# A nanobody against MutT, swap by swap

The surface this nanobody covers combines acidic loops and a glutamate-rich helix with a patch of aromatic side chains. It belongs to MutT, a NUDIX-family 8-oxo-dGTP pyrophosphatase from Streptomycetaceae.

Target sequence: MTKTWIDPTRYSAGLPKVTVFATLVFTDPEDRLLQLHSVNENRLQRWQLPGGNHDDPTESPWQVAVRETEEETGIRFAGPPLLLGVQWIPPRPYWPFAHQGFFFHGGRLTPHQMEGIRLDPDEHTHWQVRTLADWRPDIPDEQFEQLSLLLAARPGTPAYVETPAT

Starting nanobody: QVQLQESGGGLVQPGGSLRLSCAASGGNFSRHRMSWVRQAPGEGREWVSSINRKGSVTFYADSVKGRFTIARDNVKNTLYLLMDSLKSDDTAVYYCAKVSSSSRFGELSHWGQGTQVTVSS

Predicted structure:
Amino acid sequence: MTKTWIDPTRYSAGLPKVTVFATLVFTDPEDRLLQLHSVNENRLQRWQLPGGNHDDPTESPWQVAVRETEEETGIRFAGPPLLLGVQWIPPRPYWPFAHQGFFFHGGRLTPHQMEGIRLDPDEHTHWQVRTLADWRPDIPDEQFEQLSLLLAARPGTPAYVETPAT
Amino acid sequence: QVQLQESGGGLVQPGGSLRLSCAASGGNFSRHRMSWVRQAPGEGREWVSSINRKGSVTFYADSVKGRFTIARDNVKNTLYLLMDSLKSDDTAVYYCAKVSSSSRFGELSHWGQGTQVTVSS
């Protein structure tokens, strides 16, 4: 018997699309979390971890996190790619695809690295470091819960976070 | 900060074609995903099409798929929308917009001034 073979391009055209983002999670010398203030008037999430959306099929999520971080902050992170967690976001009315997040360990920035942060004004206005408790009033509850799980995670015991369907 | 300027709109008959251009300056055009958005009179803004940084991956709203083509030229810092088989429903102001590098959602952060497309006999 010959086996049935389906051309991978035809097969994959029938599969659902999933979009990806990737980030690096940094703290300062006092273990306060770095976030960047977006120029975008998105009411739900104005504060963001360094990183961005995957849009080049030749890049891995790790490569996205490192490249976007350098473009957005000037921080050149050399690795290794230690995973803190992943997030699954189901389709939303304003984003009709599922969205997969990768959250990598960036570690503790030195004071020198903090002084060297240079933001891309096309993307971010300013940056802050705060304790998670101090972030709570300025971020959505879902984002606070996600960050709580990520900051509690260690390399080797990554968190899985699933955003509920609406 | 990146600045965006659309051009190429105009009056066209049903079934006709137009090519819109969006010139970018003052920023790093090749670092950003781009979108076209349109707004008909009295309507909200409607997403039309998006393209990745390299121009190798494109997305279209169902209402324009097969009729419109998005493209970019990263040497000339220009975004394009080739519109074929135009219908009266395509009448709108067309905006190009920069997609934010948001870690969670592809929100639009910078907009051009828009160019009018009118499809009528």

Every structure here is modeled, and every outcome is a prediction drawn from it, not a measurement. Each trial alters the template, meaning the best design so far, and is compared with it. Numbering is sequential along each chain, and swaps always refer to the binder.

## CDR3 and its neighboring loops

Q: What does H32Y+R104G+S109A do?

A: It is predicted to be deleterious. In the template, binder His32 hydrogen-bonds to target Glu123, Arg104 engages target Phe21, Gln45 and His99, and Ser109 rests on target Asn40. The variant cannot be placed reliably, and no single swap can be blamed.

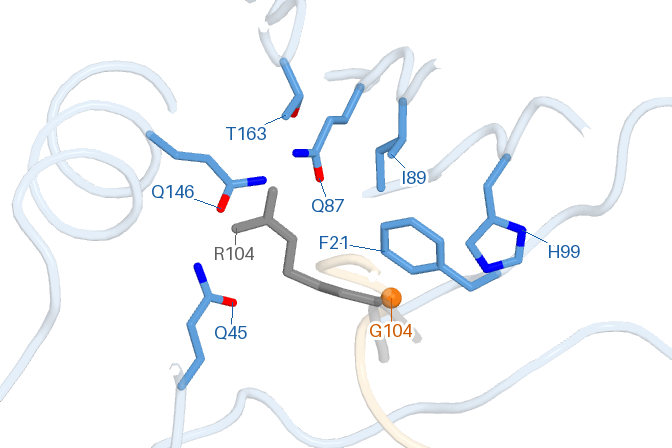
R104G near target Phe21, Gln45 and His99, with the old side chain gray, the new residue orange and the target blue. In every panel, a dashed line is a polar contact in that particular model; the text counts only contacts that most of the models share.

Q: How does K54R+F105M+L108T fare?

A: The calculation disfavors it. The swaps replace a lysine paired with target Asp56, a ring against target Tyr94 and a leucine grazing target Asn40. The new pose is too uncertain to interpret.

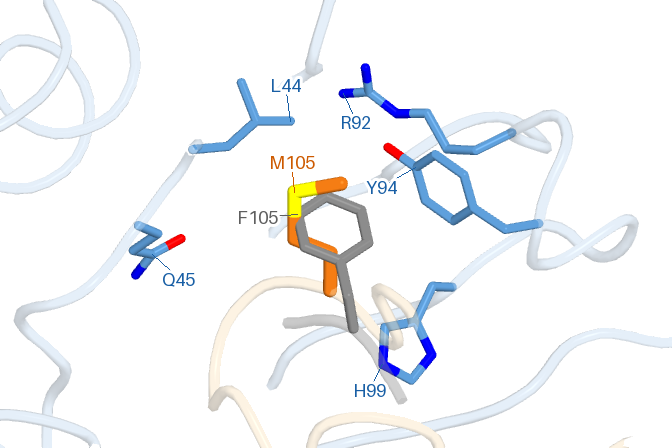
F105M near target Leu44, Tyr94 and His99.

Q: What about F105Y alone?

A: It is predicted to be neutral, so the template stays. Binder Phe105 leans on target Tyr94, while tyrosine finds no lasting partner, suggesting that this contact contributes little in the starting pose.

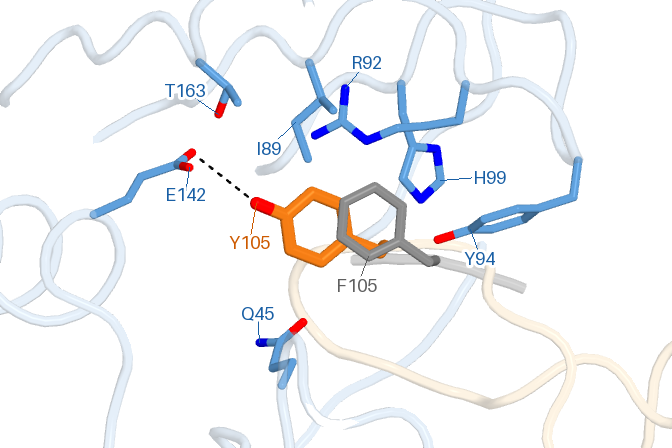
F105Y near target Ile89, Tyr94 and His99.

Q: What follows from R53I in CDR2?

A: It is expected to reduce affinity. Binder Arg53 forms salt bridges with target Asp55 and Glu59, which isoleucine cannot do. That loss is a likely cause, though the variant has no trustworthy pose.

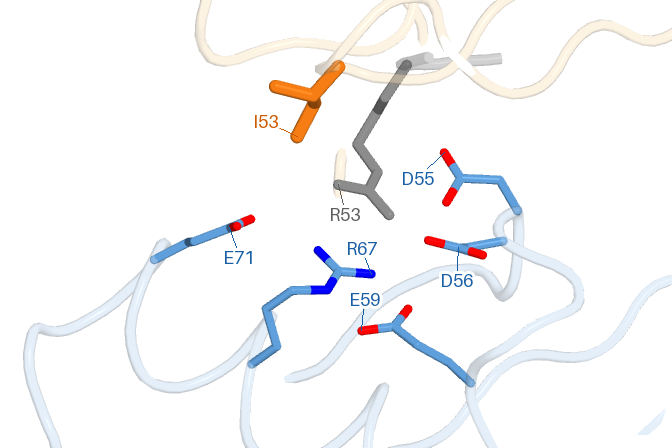
R53I near target Asp55, Glu59 and Arg67.

Q: How does S103G in CDR3 compare?

A: It is far superior by the score and becomes the template. Serine lay against target Phe21, whereas glycine makes a backbone hydrogen bond to target Asn53. Small and flexible, glycine may let the loop settle differently.

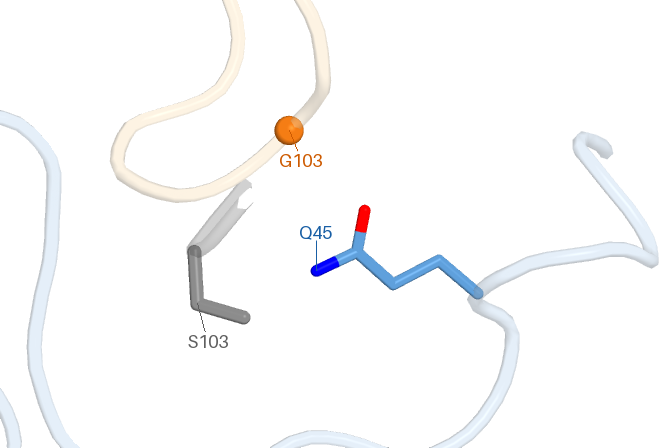
S103G near target Gln45, with the old binder laid onto the new pose.

Q: What does R104K+G106P do nearby?

A: The calculation favors it, and both swaps are carried forward. Binder Arg104 by now lies on target Tyr94 and Trp95. Lysine instead packs against target Phe21 and Gln45 and hydrogen-bonds to Gln87 and Gln146, while its backbone bonds to target Asn53 and His99. Binder Pro106 meets target Asn53 and Trp95, where glycine had no stable contact, and may stiffen the loop. Their contributions cannot be separated.

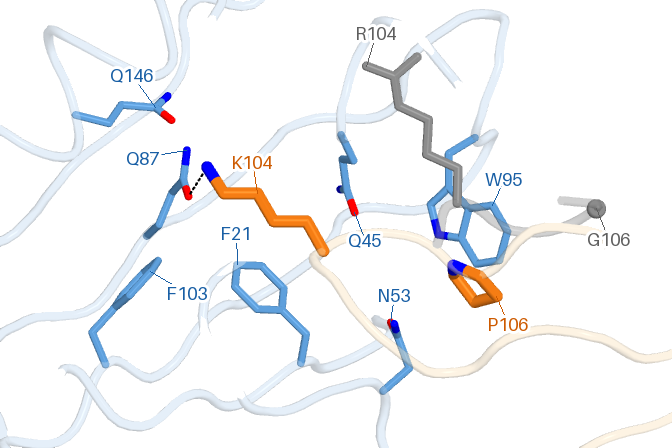
R104K+G106P near target Phe21, Gln87, Trp95 and Gln146, with the old binder superposed.

## The acidic loops and the aromatic patch

Q: What happens with R53N+K54Y?

A: The pair is inferior by the score. Binder Arg53 and Lys54 together make salt bridges to target Asp55, Asp56 and Glu59. The asparagine only brushes target Glu71 and the tyrosine holds nothing, suggesting that this loop prefers positive partners.

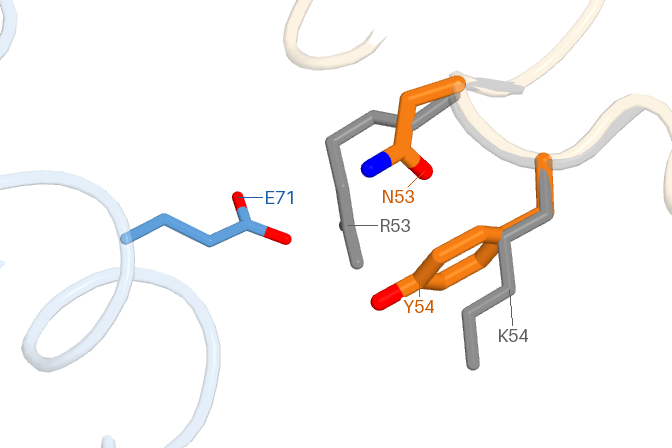
R53N+K54Y near target Glu71, with the old binder superposed.

Q: And K104M?

A: The score is about level, and lysine stays. Methionine gives up the hydrogen bonds to target Gln87 and Gln146, but keeps the backbone bonds and packs against target Phe21 and Ile89. A long, flexible chain may matter more here than charge.

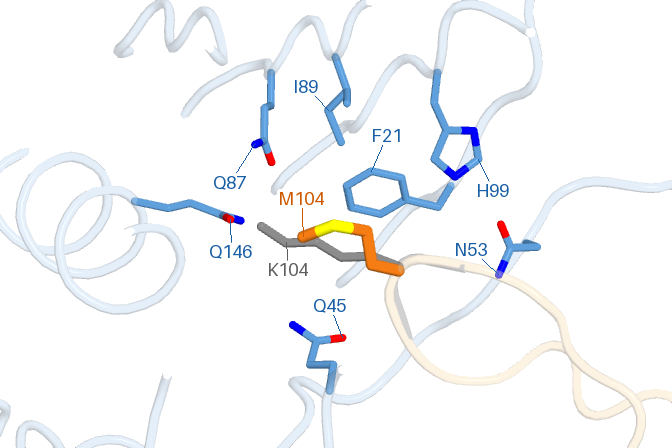
K104M near target Phe21, Gln87 and Ile89.

Q: What is the effect of K54Y+F105M?

A: It is expected to reduce affinity sharply. Binder Tyr54 touches target Asp56 without a salt bridge, and neighboring Arg53 lets go of target Asp55. Binder Phe105 now nestles among target Ile89, Tyr94, Trp95 and His99, and methionine loses Tyr94 from that set. Either swap could be responsible.

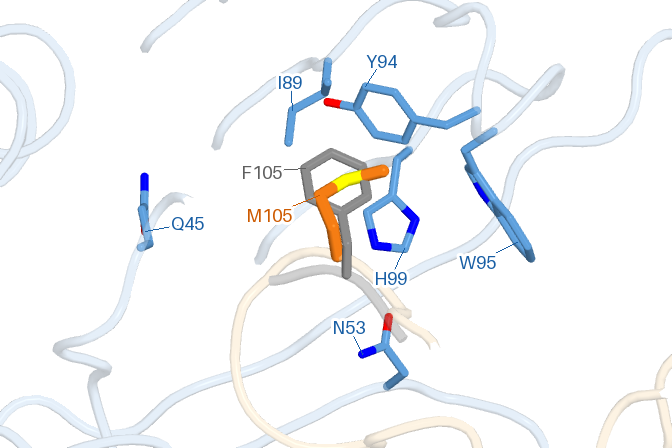
F105M near target Ile89, Tyr94, Trp95 and His99.

Q: How does K104F+P106F+S109A fare?

A: The calculation strongly disfavors it. Both new rings lie on target Tyr94 and Trp95, and binder position 104 abandons target Phe21 and its hydrogen bonds. Binder Ala109, like serine, only skims target Asn40. The added bulk may keep CDR3 from seating as before.

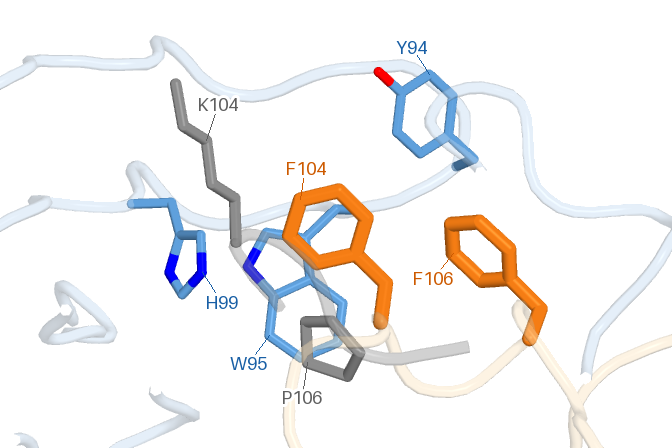
K104F+P106F near target Tyr94, Trp95 and His99, with the old binder superposed.

## CDR1, CDR2 and the rim

Q: What comes of G26H+N28H+L108V?

A: It is predicted to be beneficial and becomes the template. Binder His28 makes a backbone hydrogen bond to target Asp122, which asparagine only grazed. Binder Val108 makes another to target Asn40, where leucine had no firm contact, while position 26 stays unengaged. Since both bonds use the backbone, the swaps may act through loop positioning.

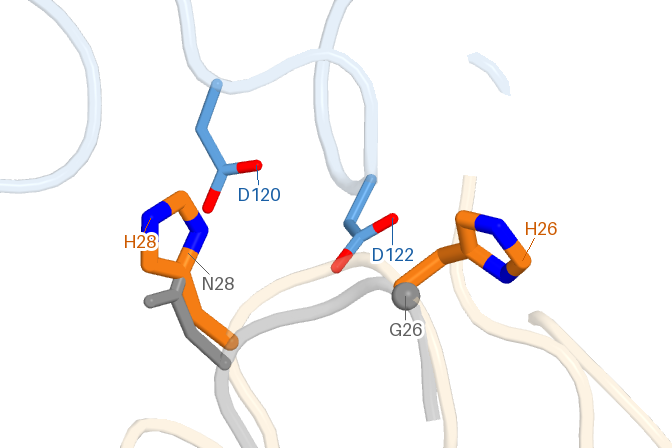
G26H+N28H with target Asp120 and Asp122.

Q: Does F59M matter?

A: The calculation is indifferent, and the template stands. Neither side chain at this CDR2 position keeps contact with the target.

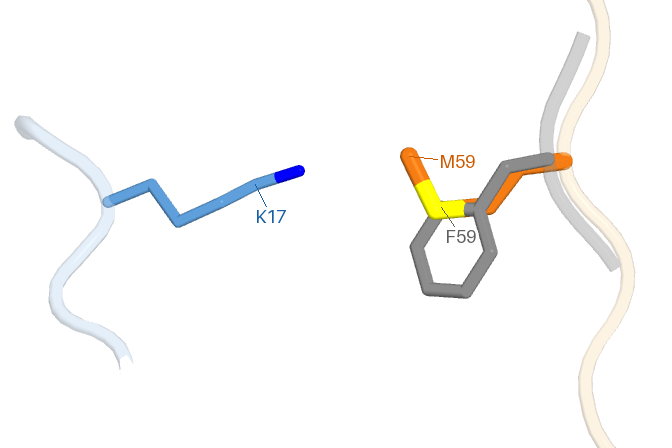
F59M with target Lys17.

Q: What does R53K do?

A: It is inferior by the score. Arginine bridges to target Asp55, Asp56 and Glu59, whereas lysine pairs with target Glu68. Both sit near the like-charged target Arg67. Charge alone seems insufficient, perhaps because arginine's broad guanidinium group can span neighboring carboxylates.

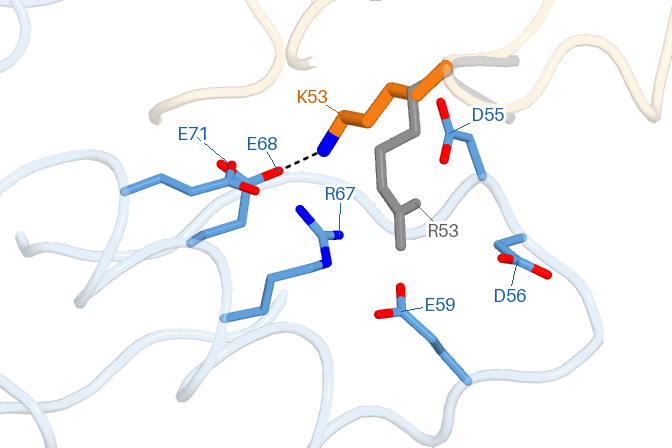
R53K near target Asp55, Asp56, Glu59 and Glu68.

## The CDR3 contact surface and its surroundings

Q: How does H28F+S101Y compare?

A: It is predicted to be strongly deleterious. Binder Phe28 loses the backbone bond to target Asp122. Binder Tyr101 keeps its backbone bonds to target Asn53, but trades serine's hydrogen bond to target Glu68 for packing against Asn53 and Asp55. Binder His32 also leaves target Glu123, so the rings may displace their neighbors.

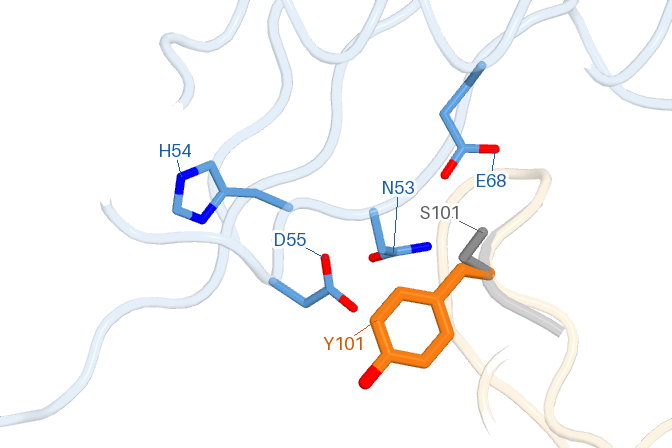
S101Y near target Asn53, Asp55 and Glu68.

Q: What about H32Y+F105I+V108F?

A: This set is far inferior by the score. Binder position 32 shifts from target Glu123 to Asp122, and position 108 loses its backbone bond to target Asn40. Binder Ile105 touches target Leu44 and Tyr94 but misses Ile89, Trp95 and His99. Any of these changes may contribute.

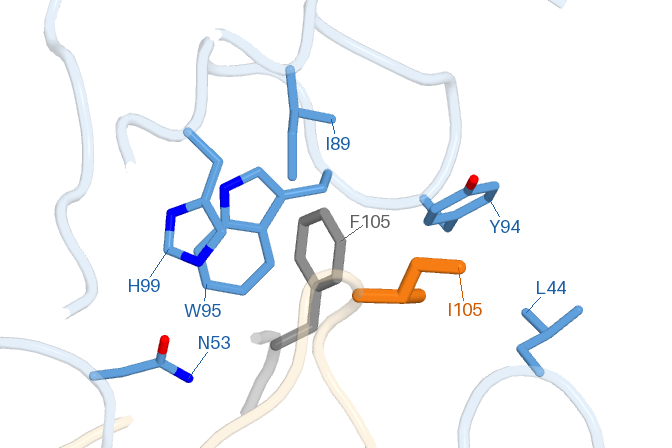
F105I near target Leu44, Tyr94 and Trp95.

Q: What happens with F59Y?

A: It is predicted to be neutral and is not kept. Even with a hydroxyl, the ring finds no stable partner on the target.

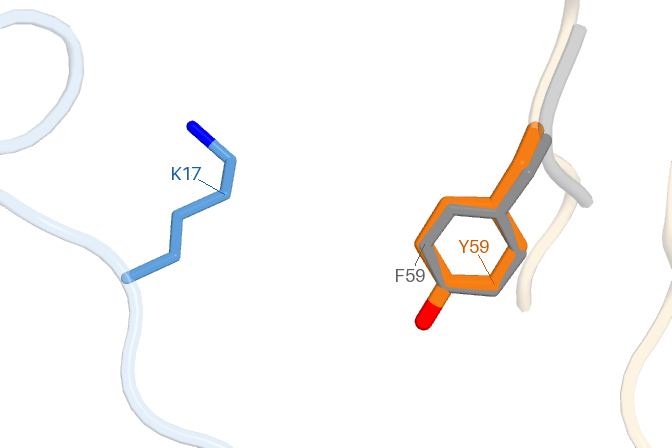
F59Y with target Lys17.

Q: How does F105T+P106F fare?

A: The calculation disfavors it. Binder Thr105 merely brushes target Arg43 and Asn53, leaving the aromatic patch that phenylalanine occupied. Binder Phe106 keeps proline's contact with target Trp95 but not Asn53. A ring at 106 apparently does not replace one at 105.

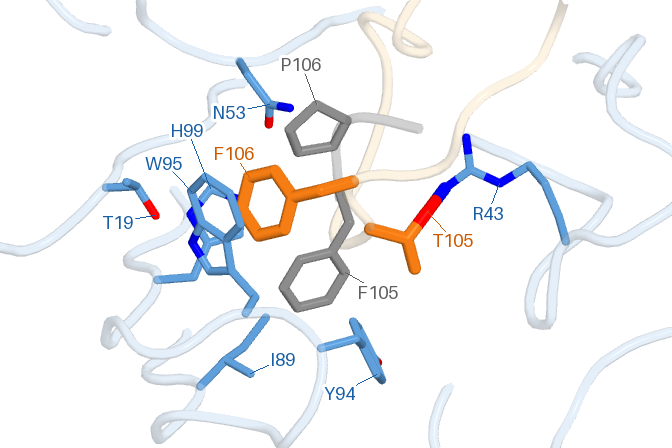
F105T+P106F near target Arg43, Asn53, Tyr94 and Trp95.

## The whole interface

The best design overall carries G26H+N28H+S103G+R104K+G106P+L108V. It is far superior to the start by the score, and its interface is modeled with confidence.

Final nanobody: QVQLQESGGGLVQPGGSLRLSCAASHGHFSRHRMSWVRQAPGEGREWVSSINRKGSVTFYADSVKGRFTIARDNVKNTLYLLMDSLKSDDTAVYYCAKVSSSGKFPEVSHWGQGTQVTVSS

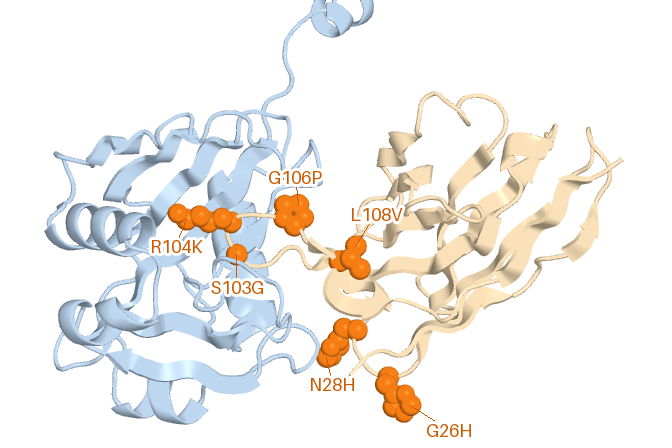
The final complex, with the target pale blue, the binder pale orange and side chains that differ from the start as orange spheres.

The predictions favor a CDR3 that lays its backbone against target Asn53, with glycine at binder position 103 as the clearest single gain. They favor a long, flexible lysine or methionine at 104 against target Phe21, and Phe105 followed by Pro106 at the aromatic patch, although the support for those two comes from combined swaps.

For the acidic surface, they favor binder Arg53 specifically, facing target Asp55, Asp56 and Glu59. Combined swaps also point to keeping binder Lys54, His32 and Ser101 as partners for target Asp56, Glu123 and Glu68, respectively, and to backbone bonds from binder His28 and Val108. Binder position 59 tolerates both alternatives tried.

The calculation argues against replacing binder Arg53, and against combinations that put bulky rings at 101, 104 or 106 or remove the ring at 105.